The target was a DUF6894 domain-containing protein from an unclassified Bradyrhizobium.

Target sequence: MPRYYFDVREAGSLAVDEEGIELLDIEAAQEAAARSLVDMARDALRRNSGDSTPHNLAIEVRDVAGPLLQAKFTVAADRPIR

Starting antibody Fv, numbered sequentially along each chain: VH: QVQLQESGPGLVKPSETLSLTCTVSGGSIRPPLRSWGWIRQPPGKGLEWIGSILSSGSANYNPSLKSRVTISVDTSKNQFSLKMNSMTAADTAVYYCARGGGYLGSASDYIFGASLDYWGQGTLVTVSS VL: QSALTQPPSVSGAPGQRVAISCTGSSANIGAGYPVHWYQQLPRTAPKLLIYGNSRRASGVPDRFSGSQSGTSASLVITGLQPEDEADYFCQSYDSSLSAAVFGTGTKVTVL

Structure prediction before any mutation:
Amino acid sequence: MPRYYFDVREAGSLAVDEEGIELLDIEAAQEAAARSLVDMARDALRRNSGDSTPHNLAIEVRDVAGPLLQAKFTVAADRPIR
Amino acid sequence: QVQLQESGPGLVKPSETLSLTCTVSGGSIRPPLRSWGWIRQPPGKGLEWIGSILSSGSANYNPSLKSRVTISVDTSKNQFSLKMNSMTAADTAVYYCARGGGYLGSASDYIFGASLDYWGQGTLVTVSS
Amino acid sequence: QSALTQPPSVSGAPGQRVAISCTGSSANIGAGYPVHWYQQLPRTAPKLLIYGNSRRASGVPDRFSGSQSGTSASLVITGLQPEDEADYFCQSYDSSLSAAVFGTGTKVTVL
């Protein structure tokens, strides 16, 4: 089974996944990245409750040949005048 | 090579709180798709899953223990920990920390059925007055 | 009652085949949750042997094999060696318990 690496980018800082995980195919890797991103984004929003600064999180998926896909999460709030 | 090591007291008085820490070396606790777990084994008996935590801080607990267990993670120290309140003699066991999810191989949920590919050597915790 | 049941012991002579059953239910193995197997040598931590029903962990000899059918799983050791004398545990997830569950354990004795 192919081995995929899931690097985490948060506010420009990169946490490299040096070990990787074997998954069935790229579709499985995309699903895993999306699920993990939702969990990380939820917890990041809890820690930064009330902060108006945009929150940028990404999981950068690669294999031995290089980059494959990126899953991004960005939260920004525009406050309308009412 | 990922290595896990339990640390904490080997003796706890009845009704007191057990506090254990697992230090991860040779790899990072931050990457997704891994879970970090606590398992115990009473002397001469089988294995019982206590709970696990993701690097995000999301924890799952064995419902039979949930009311008195807290698992936490500190990614800056590359550690995760176990607190178990109201200890009794029945809680005397070897306590292991372990990593889940390094070998998923399939579409299996890494949170709810992960294989435990690295284990600490275990620490005996005795509950005695 | 344990969610995953194993025979308490099995034995065989060197070179023989032994099989260890792991009997579950529709809430765990029967629900499609994978089965993993661990070897525990005396006074040591468990070691991952088989994951995802049938895949060998790194460094595990090919005389170890796993399978799953229905609500049960099996670990087979062929060419039994003296160093295989250990306790063996299966593991899965149980949706009704909302927990990872270990089997009751099997002691393998090499005669």

All structures and binding outcomes below were predicted by a model, not measured.

## Step 1: VH R34I

In CDR-H1, VH R34 formed salt bridges with target D17 and E19, hydrogen-bonded to the G20 backbone and lay against I21. R34I was a large predicted loss for binding, and the starting design remained the reference. The variant could not be placed reliably, probably because isoleucine offers this acidic loop neither charge nor side-chain hydrogen bonds.

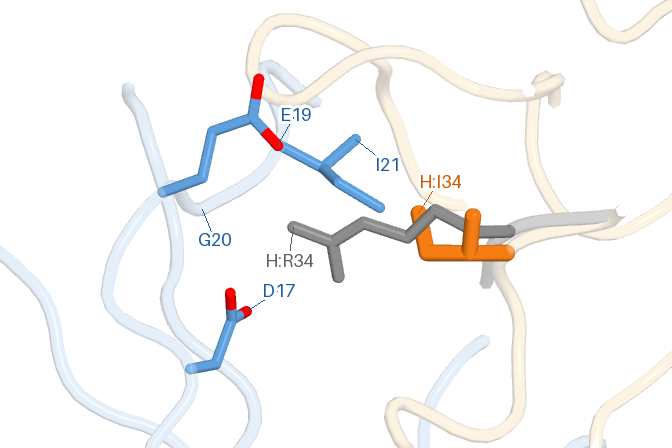
VH R34I laid onto the earlier pose near target D17, E19, G20 and I21, with the old side chain gray, the new one orange and target residues blue. Here and below, any dashes link polar atoms that lie close in one sampled model; a bond that most other predictions lack is treated as absent in the text.

## Step 2: VH R34I+L54I+G105F

Besides R34, this step replaced VH L54 (CDR-H2), which grazed target D39, and G105 (CDR-H3), which grazed M1 and L24. According to the model, the combination likely diminished binding greatly. Placement was again uncertain, and R34I alone could account for the loss.

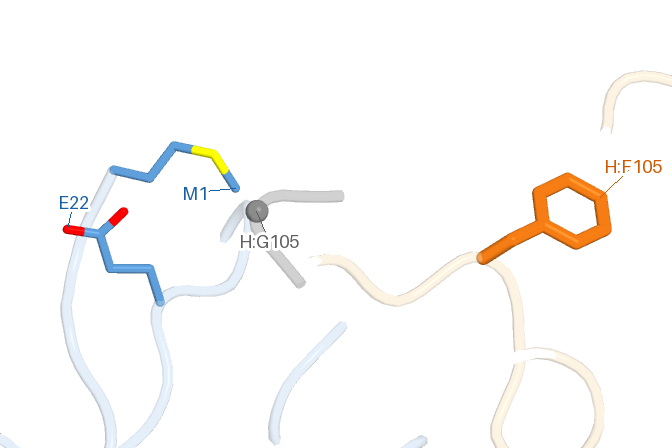
VH G105F laid onto the earlier pose near target M1 and E22.

## Step 3: VH A59T

VH A59, in CDR-H2, had no stable target contact. Compared with the reference, A59T produced roughly equivalent predicted binding and was not kept. Threonine likewise made no contact, although VH S56 gained a hydrogen bond to target D39 and lost its packing against D43.

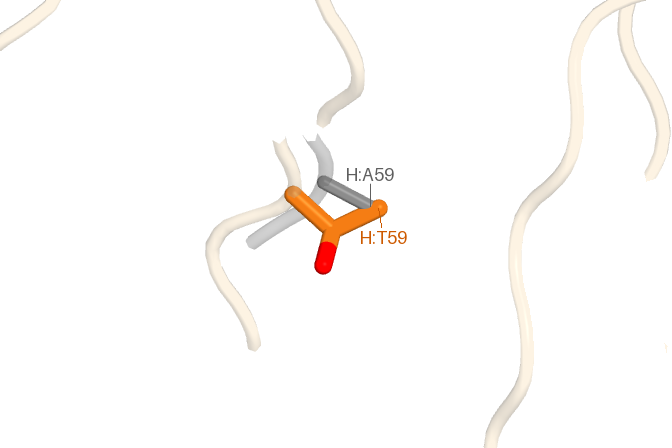
VH A59T, with no target residue close enough to draw.

## Step 4: VH R30I+S56T+G57R

VH R30 (CDR-H1) rested on target A15. In CDR-H2, S56 lay against M40 and hydrogen-bonded to D43, which G57 only brushed. Carrying these mutations, the binder formed a much stronger predicted interaction and became the reference.

I30 touched target V8 as well as A15, and T56 hydrogen-bonded to D39 while contacting D39, M40 and D43. R57 formed a salt bridge with D43, despite the like charge of target R47 nearby. Added nonpolar contact and the new ion pair plausibly outweighed a lost bridge between VH R34 and target E19, but no mutation was isolated.

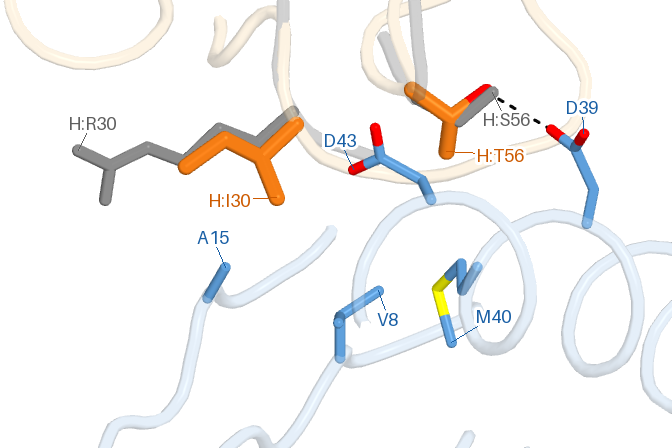
VH S56T and R30I with target V8, A15, D39, M40 and D43.

## Step 5: VH L33N

VH L33, in CDR-H1, nestled against target F6, I21 and A32. For L33N, the model expected binding to fall sharply. No dependable pose emerged, suggesting that a polar amide suited this hydrophobic patch poorly.

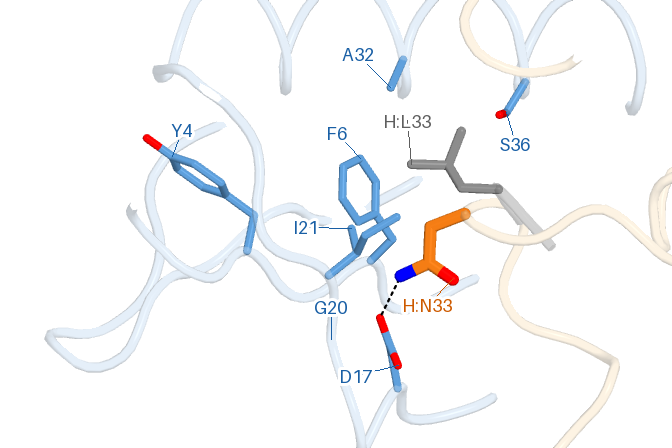
VH L33N with target residues including F6, I21 and A32.

## Step 6: VH L33A

The same leucine, spanning target F6, I21 and A32, was shortened. Carrying L33A, the binder was severely impaired in predicted binding. Alanine reached only F6, while VH R34 lost its bridge to target D17 and approached the like-charged R3. The patch apparently needed bulk as well as hydrophobicity.

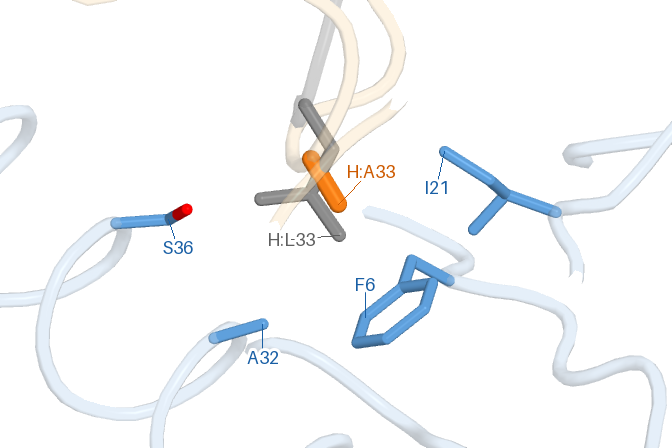
VH L33A with target F6, I21, A32 and S36.

## Step 7: VH L33I+R57T+L104F

VH L33 covered the hydrophobic patch, R57 paired with target D43, and L104 (CDR-H3) touched L23. The combination was a large predicted loss for binding. The pose shifted: I33 kept F6 and I21 but missed A32, T57 touched D43 without a salt bridge, and F104 met M1. VH R34 also lost its bridge to target D17. Any of the mutations could have contributed.

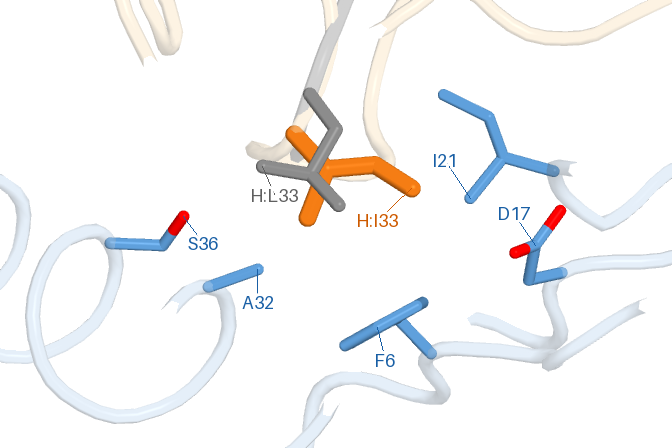
VH L33I with target F6, D17, I21, A32 and S36.

## Step 8: VH R99H

VH R99, in CDR-H3, formed a salt bridge with target E19. By the model's account, R99H likely enhanced binding, and it joined the reference. Histidine made no lasting contact, and VH R34 lost its hydrogen bond to target G20. However, VH V2 now touched E19 and bonded to it through the backbone, and VH Y103 reached target M1. Removing the long arginine may have let the framework settle against E19.

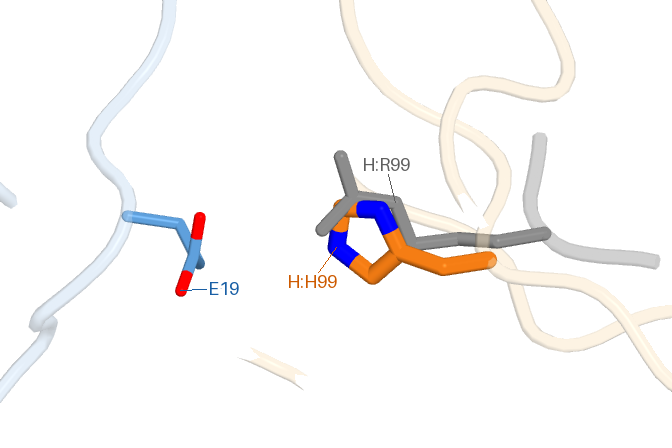
VH R99H with target E19.

## Step 9: VH P31V+L33M+L104A

VH P31 (CDR-H1) lay against target D17, L33 against the hydrophobic patch, and L104 against I21 and L23. Together, the mutations produced much looser predicted binding. V31 and M33 kept their predecessors' partners, whereas A104 traded nonpolar packing for a backbone hydrogen bond with target E22. VH P32 also lost target M40. Lost packing or a more flexible CDR-H1 might explain the result.

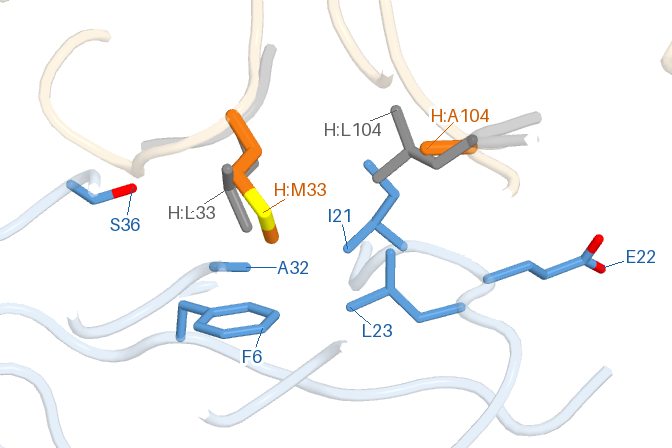
VH L33M and L104A with target F6, I21, E22, L23, A32 and S36.

## Step 10: VH R34H+S108M with VL R55V

VH R34 paired with target D17, VH S108 (CDR-H3) had no stable partner, and VL R55 (CDR-L2) touched target M1. With these mutations, the modelled interaction was far weaker than the reference's. The pose moved, and none of the new residues held a contact. As in step 1, losing R34 was a plausible cause, though it was not isolated here.

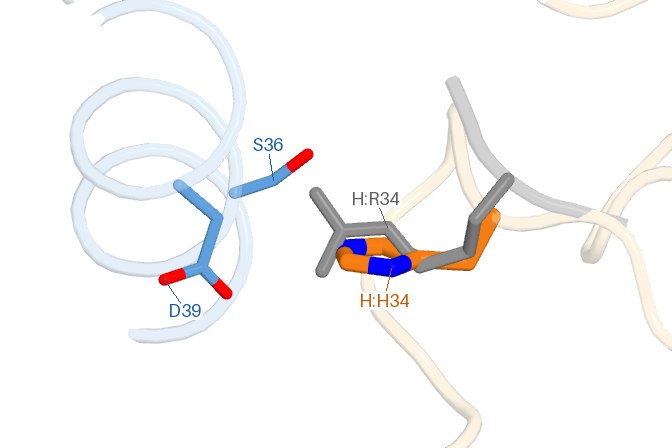
VH R34H, with the old binder laid onto the new pose, near target S36 and D39.

## Step 11: VH A107K

VH A107, in CDR-H3, skimmed target A28 and E31. For A107K, the model expected binding to rise, and the mutation was carried forward. Lysine had no persistent partner, but VH G102 gained a backbone hydrogen bond with target E22. The benefit may have come indirectly, through loop conformation or attraction to an acidic target.

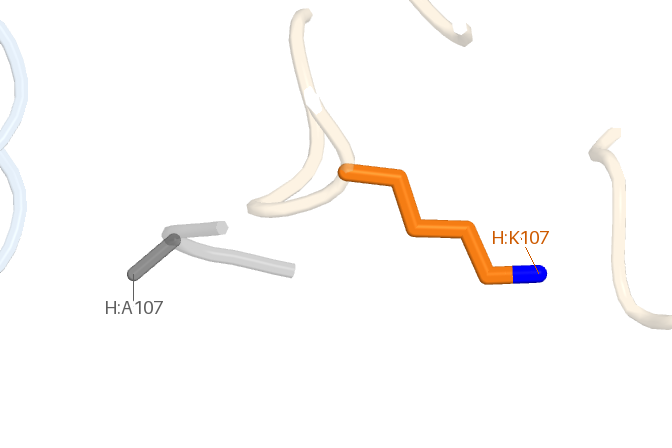
VH A107K, with the old binder laid onto the new pose and no target residue close enough to draw.

## Step 12: VH H99R+G101V+G105I

Within CDR-H3, VH H99 and G105 had no stable partners, and G101 grazed target I21. Carrying these mutations, the binder was essentially unchanged in predicted binding, so the reference stood. R99 regained target E19, V101 still only grazed I21, and I105 made no contact. The restored salt bridge was perhaps offset by lost contacts of VH V2 with E19 and VH G102 with E22.

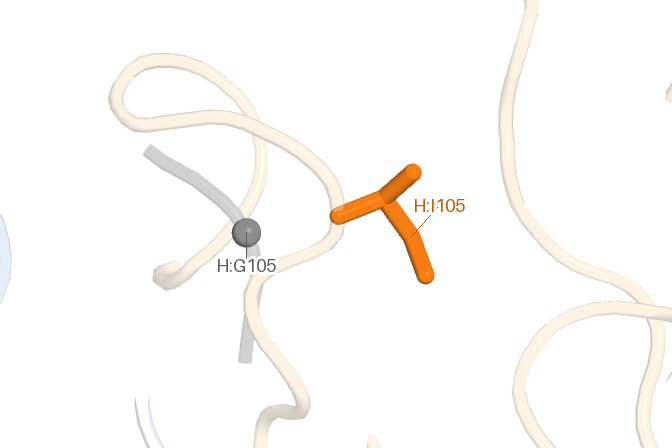
VH G105I, with the old binder laid onto the new pose and no target residue close enough to draw.

## Step 13: VH H99R

VH H99, which held no target contact, was reverted alone. H99R was a large predicted loss for binding. VH R99 and R34 both bridged to target E19, but VH V2 lost E19 and VH P32 lost M40. Salt bridges apparently did not repay the lost fit, and the other mutations in step 12 may have masked this cost.

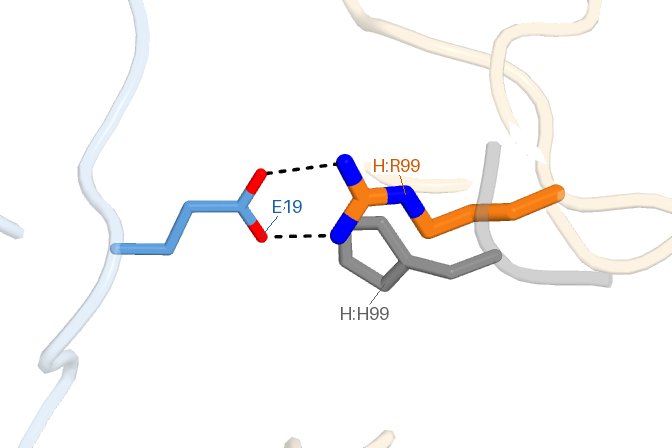
VH H99R with target E19.

## Step 14: VL P34S

VL P34, in CDR-L1, had no stable target contact. The model indicated that P34S likely had little effect on binding, and it was not retained. Serine also made no contact, consistent with a position outside the interface.

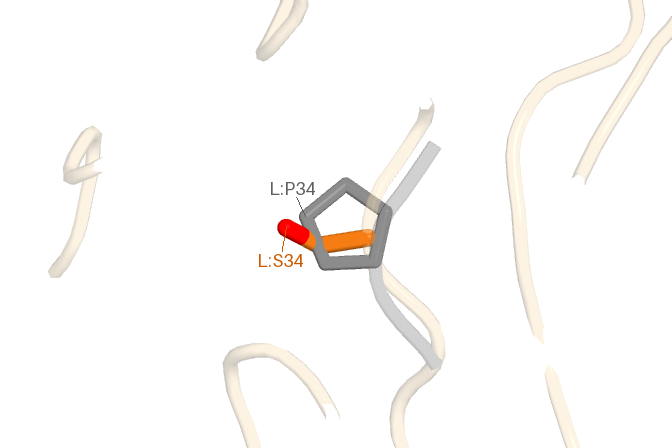
VL P34S, with no target residue close enough to draw.

## Step 15: VH H99R+G105I with VL P34S

None of the replaced residues engaged the target steadily. The combination produced much looser predicted binding than the reference. Only R99 found a partner, target E19, which VH V2 again lost, while VL Y51 lost its packing against target E22. H99R probably sufficed for the decline. Comparison with step 12 hinted that VH G101V had compensated there, although the contacts did not show how.

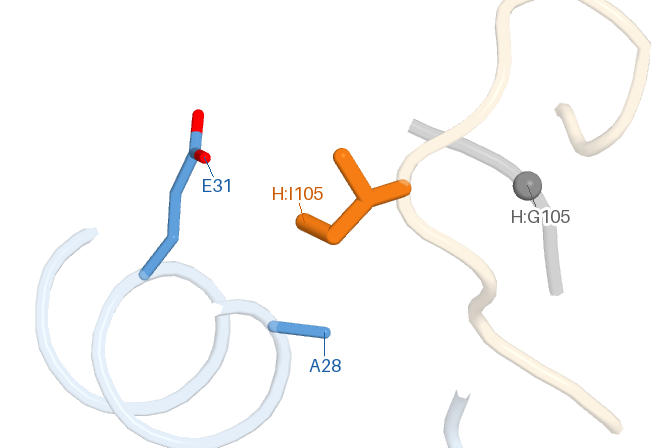
VH G105I, with the old binder laid onto the new pose, near target A28 and E31.

## Step 16: VH P32G

VH P32, in CDR-H1, rested against target F6, S36 and M40. Carrying P32G, the binder formed a far weaker predicted interaction. Its placement became unreliable, probably because glycine removed both the ring's packing surface and its restraint on the loop.

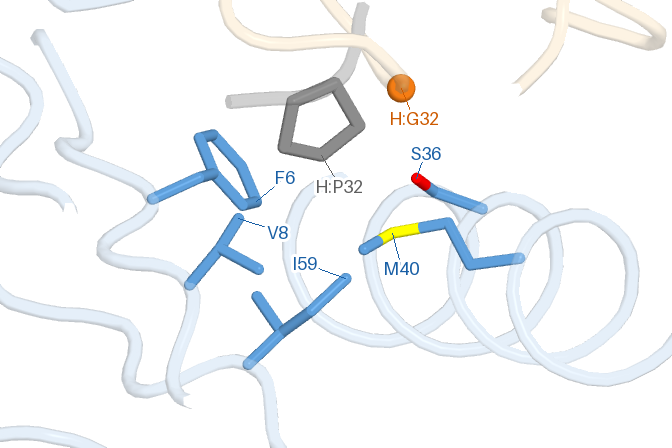
VH P32G with target F6, V8, S36, M40 and I59.

## Step 17: VH S106D+I111G with VL Y51F

VH S106 and I111 (CDR-H3) had no stable partners, while framework residue VL Y51 lay against target E22 and hydrogen-bonded to it. For this combination, the model expected binding to fall. F51, lacking the hydroxyl, lost E22, as did the backbones of VH G102 and L104, and VH Y118 lost its packing against target E19. A new salt bridge from VL R55 to E22 apparently did not compensate.

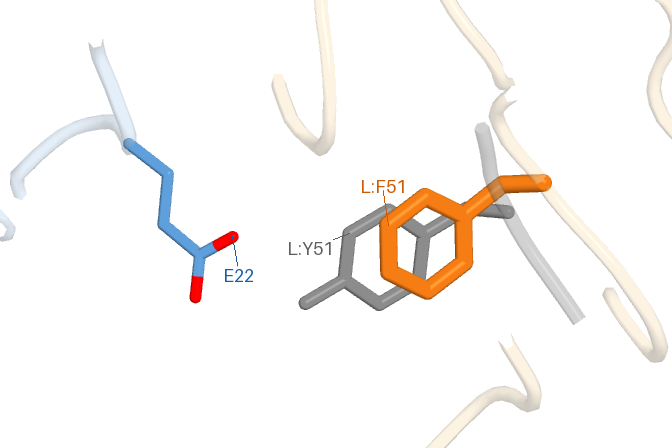
VL Y51F with target E22.

## Step 18: VH S106D

VH S106, which had no lasting target contact, was mutated alone. Carrying S106D, the binder was about unchanged in predicted binding, and the reference was kept. Aspartate made no contact either, pointing to VL Y51F, VH I111G or both as the likelier source of the decline in step 17.

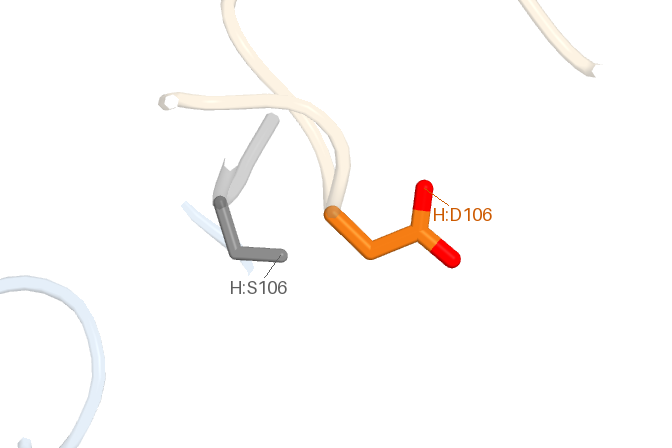
VH S106D, with the old binder laid onto the new pose and no target residue close enough to draw.

## Final design and target preferences

The best design came from step 11 and carried VH R30I+S56T+G57R+R99H+A107K. It had a confidently modelled interface and was predicted to bind far better than the starting design.

Final sequence: VH: QVQLQESGPGLVKPSETLSLTCTVSGGSIIPPLRSWGWIRQPPGKGLEWIGSILSTRSANYNPSLKSRVTISVDTSKNQFSLKMNSMTAADTAVYYCAHGGGYLGSKSDYIFGASLDYWGQGTLVTVSS VL: QSALTQPPSVSGAPGQRVAISCTGSSANIGAGYPVHWYQQLPRTAPKLLIYGNSRRASGVPDRFSGSQSGTSASLVITGLQPEDEADYFCQSYDSSLSAAVFGTGTKVTVL

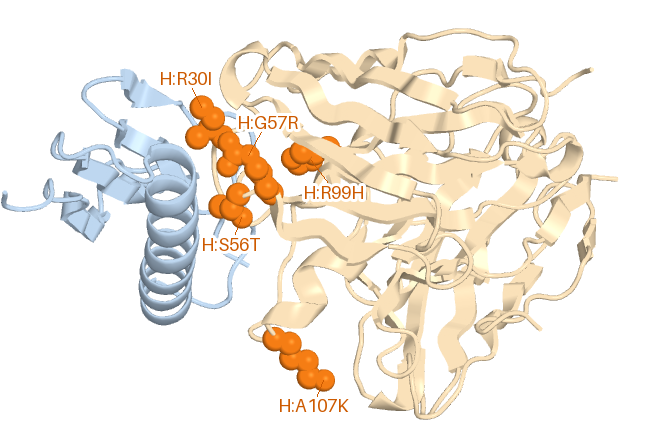
The final complex, with the target pale blue, the binder pale orange and side chains that differ from the start as orange spheres.

The predictions favored a CDR-H1 anchor: rigid proline at VH 32 and leucine at VH 33 against the hydrophobic surface around target F6, with arginine at VH 34 pairing with D17. Every variant altering these residues fared much worse, although several carried other mutations. Isoleucine at VH 30, facing target V8 and A15, was favored jointly with threonine at VH 56 against D39 and M40 and arginine at VH 57 opposite D43.

Along target E19 to E22, the predictions favored close fit and hydrogen bonding, supplied by VH V2, Y118, the CDR-H3 backbone and the tyrosine at VL 51. Histidine at VH 99 and lysine at VH 107 helped without stable contacts of their own. The predictions argued against small or polar residues at VH 33, glycine at VH 32, loss of arginine at VH 34 and, in most backgrounds, arginine at VH 99 despite its salt bridge.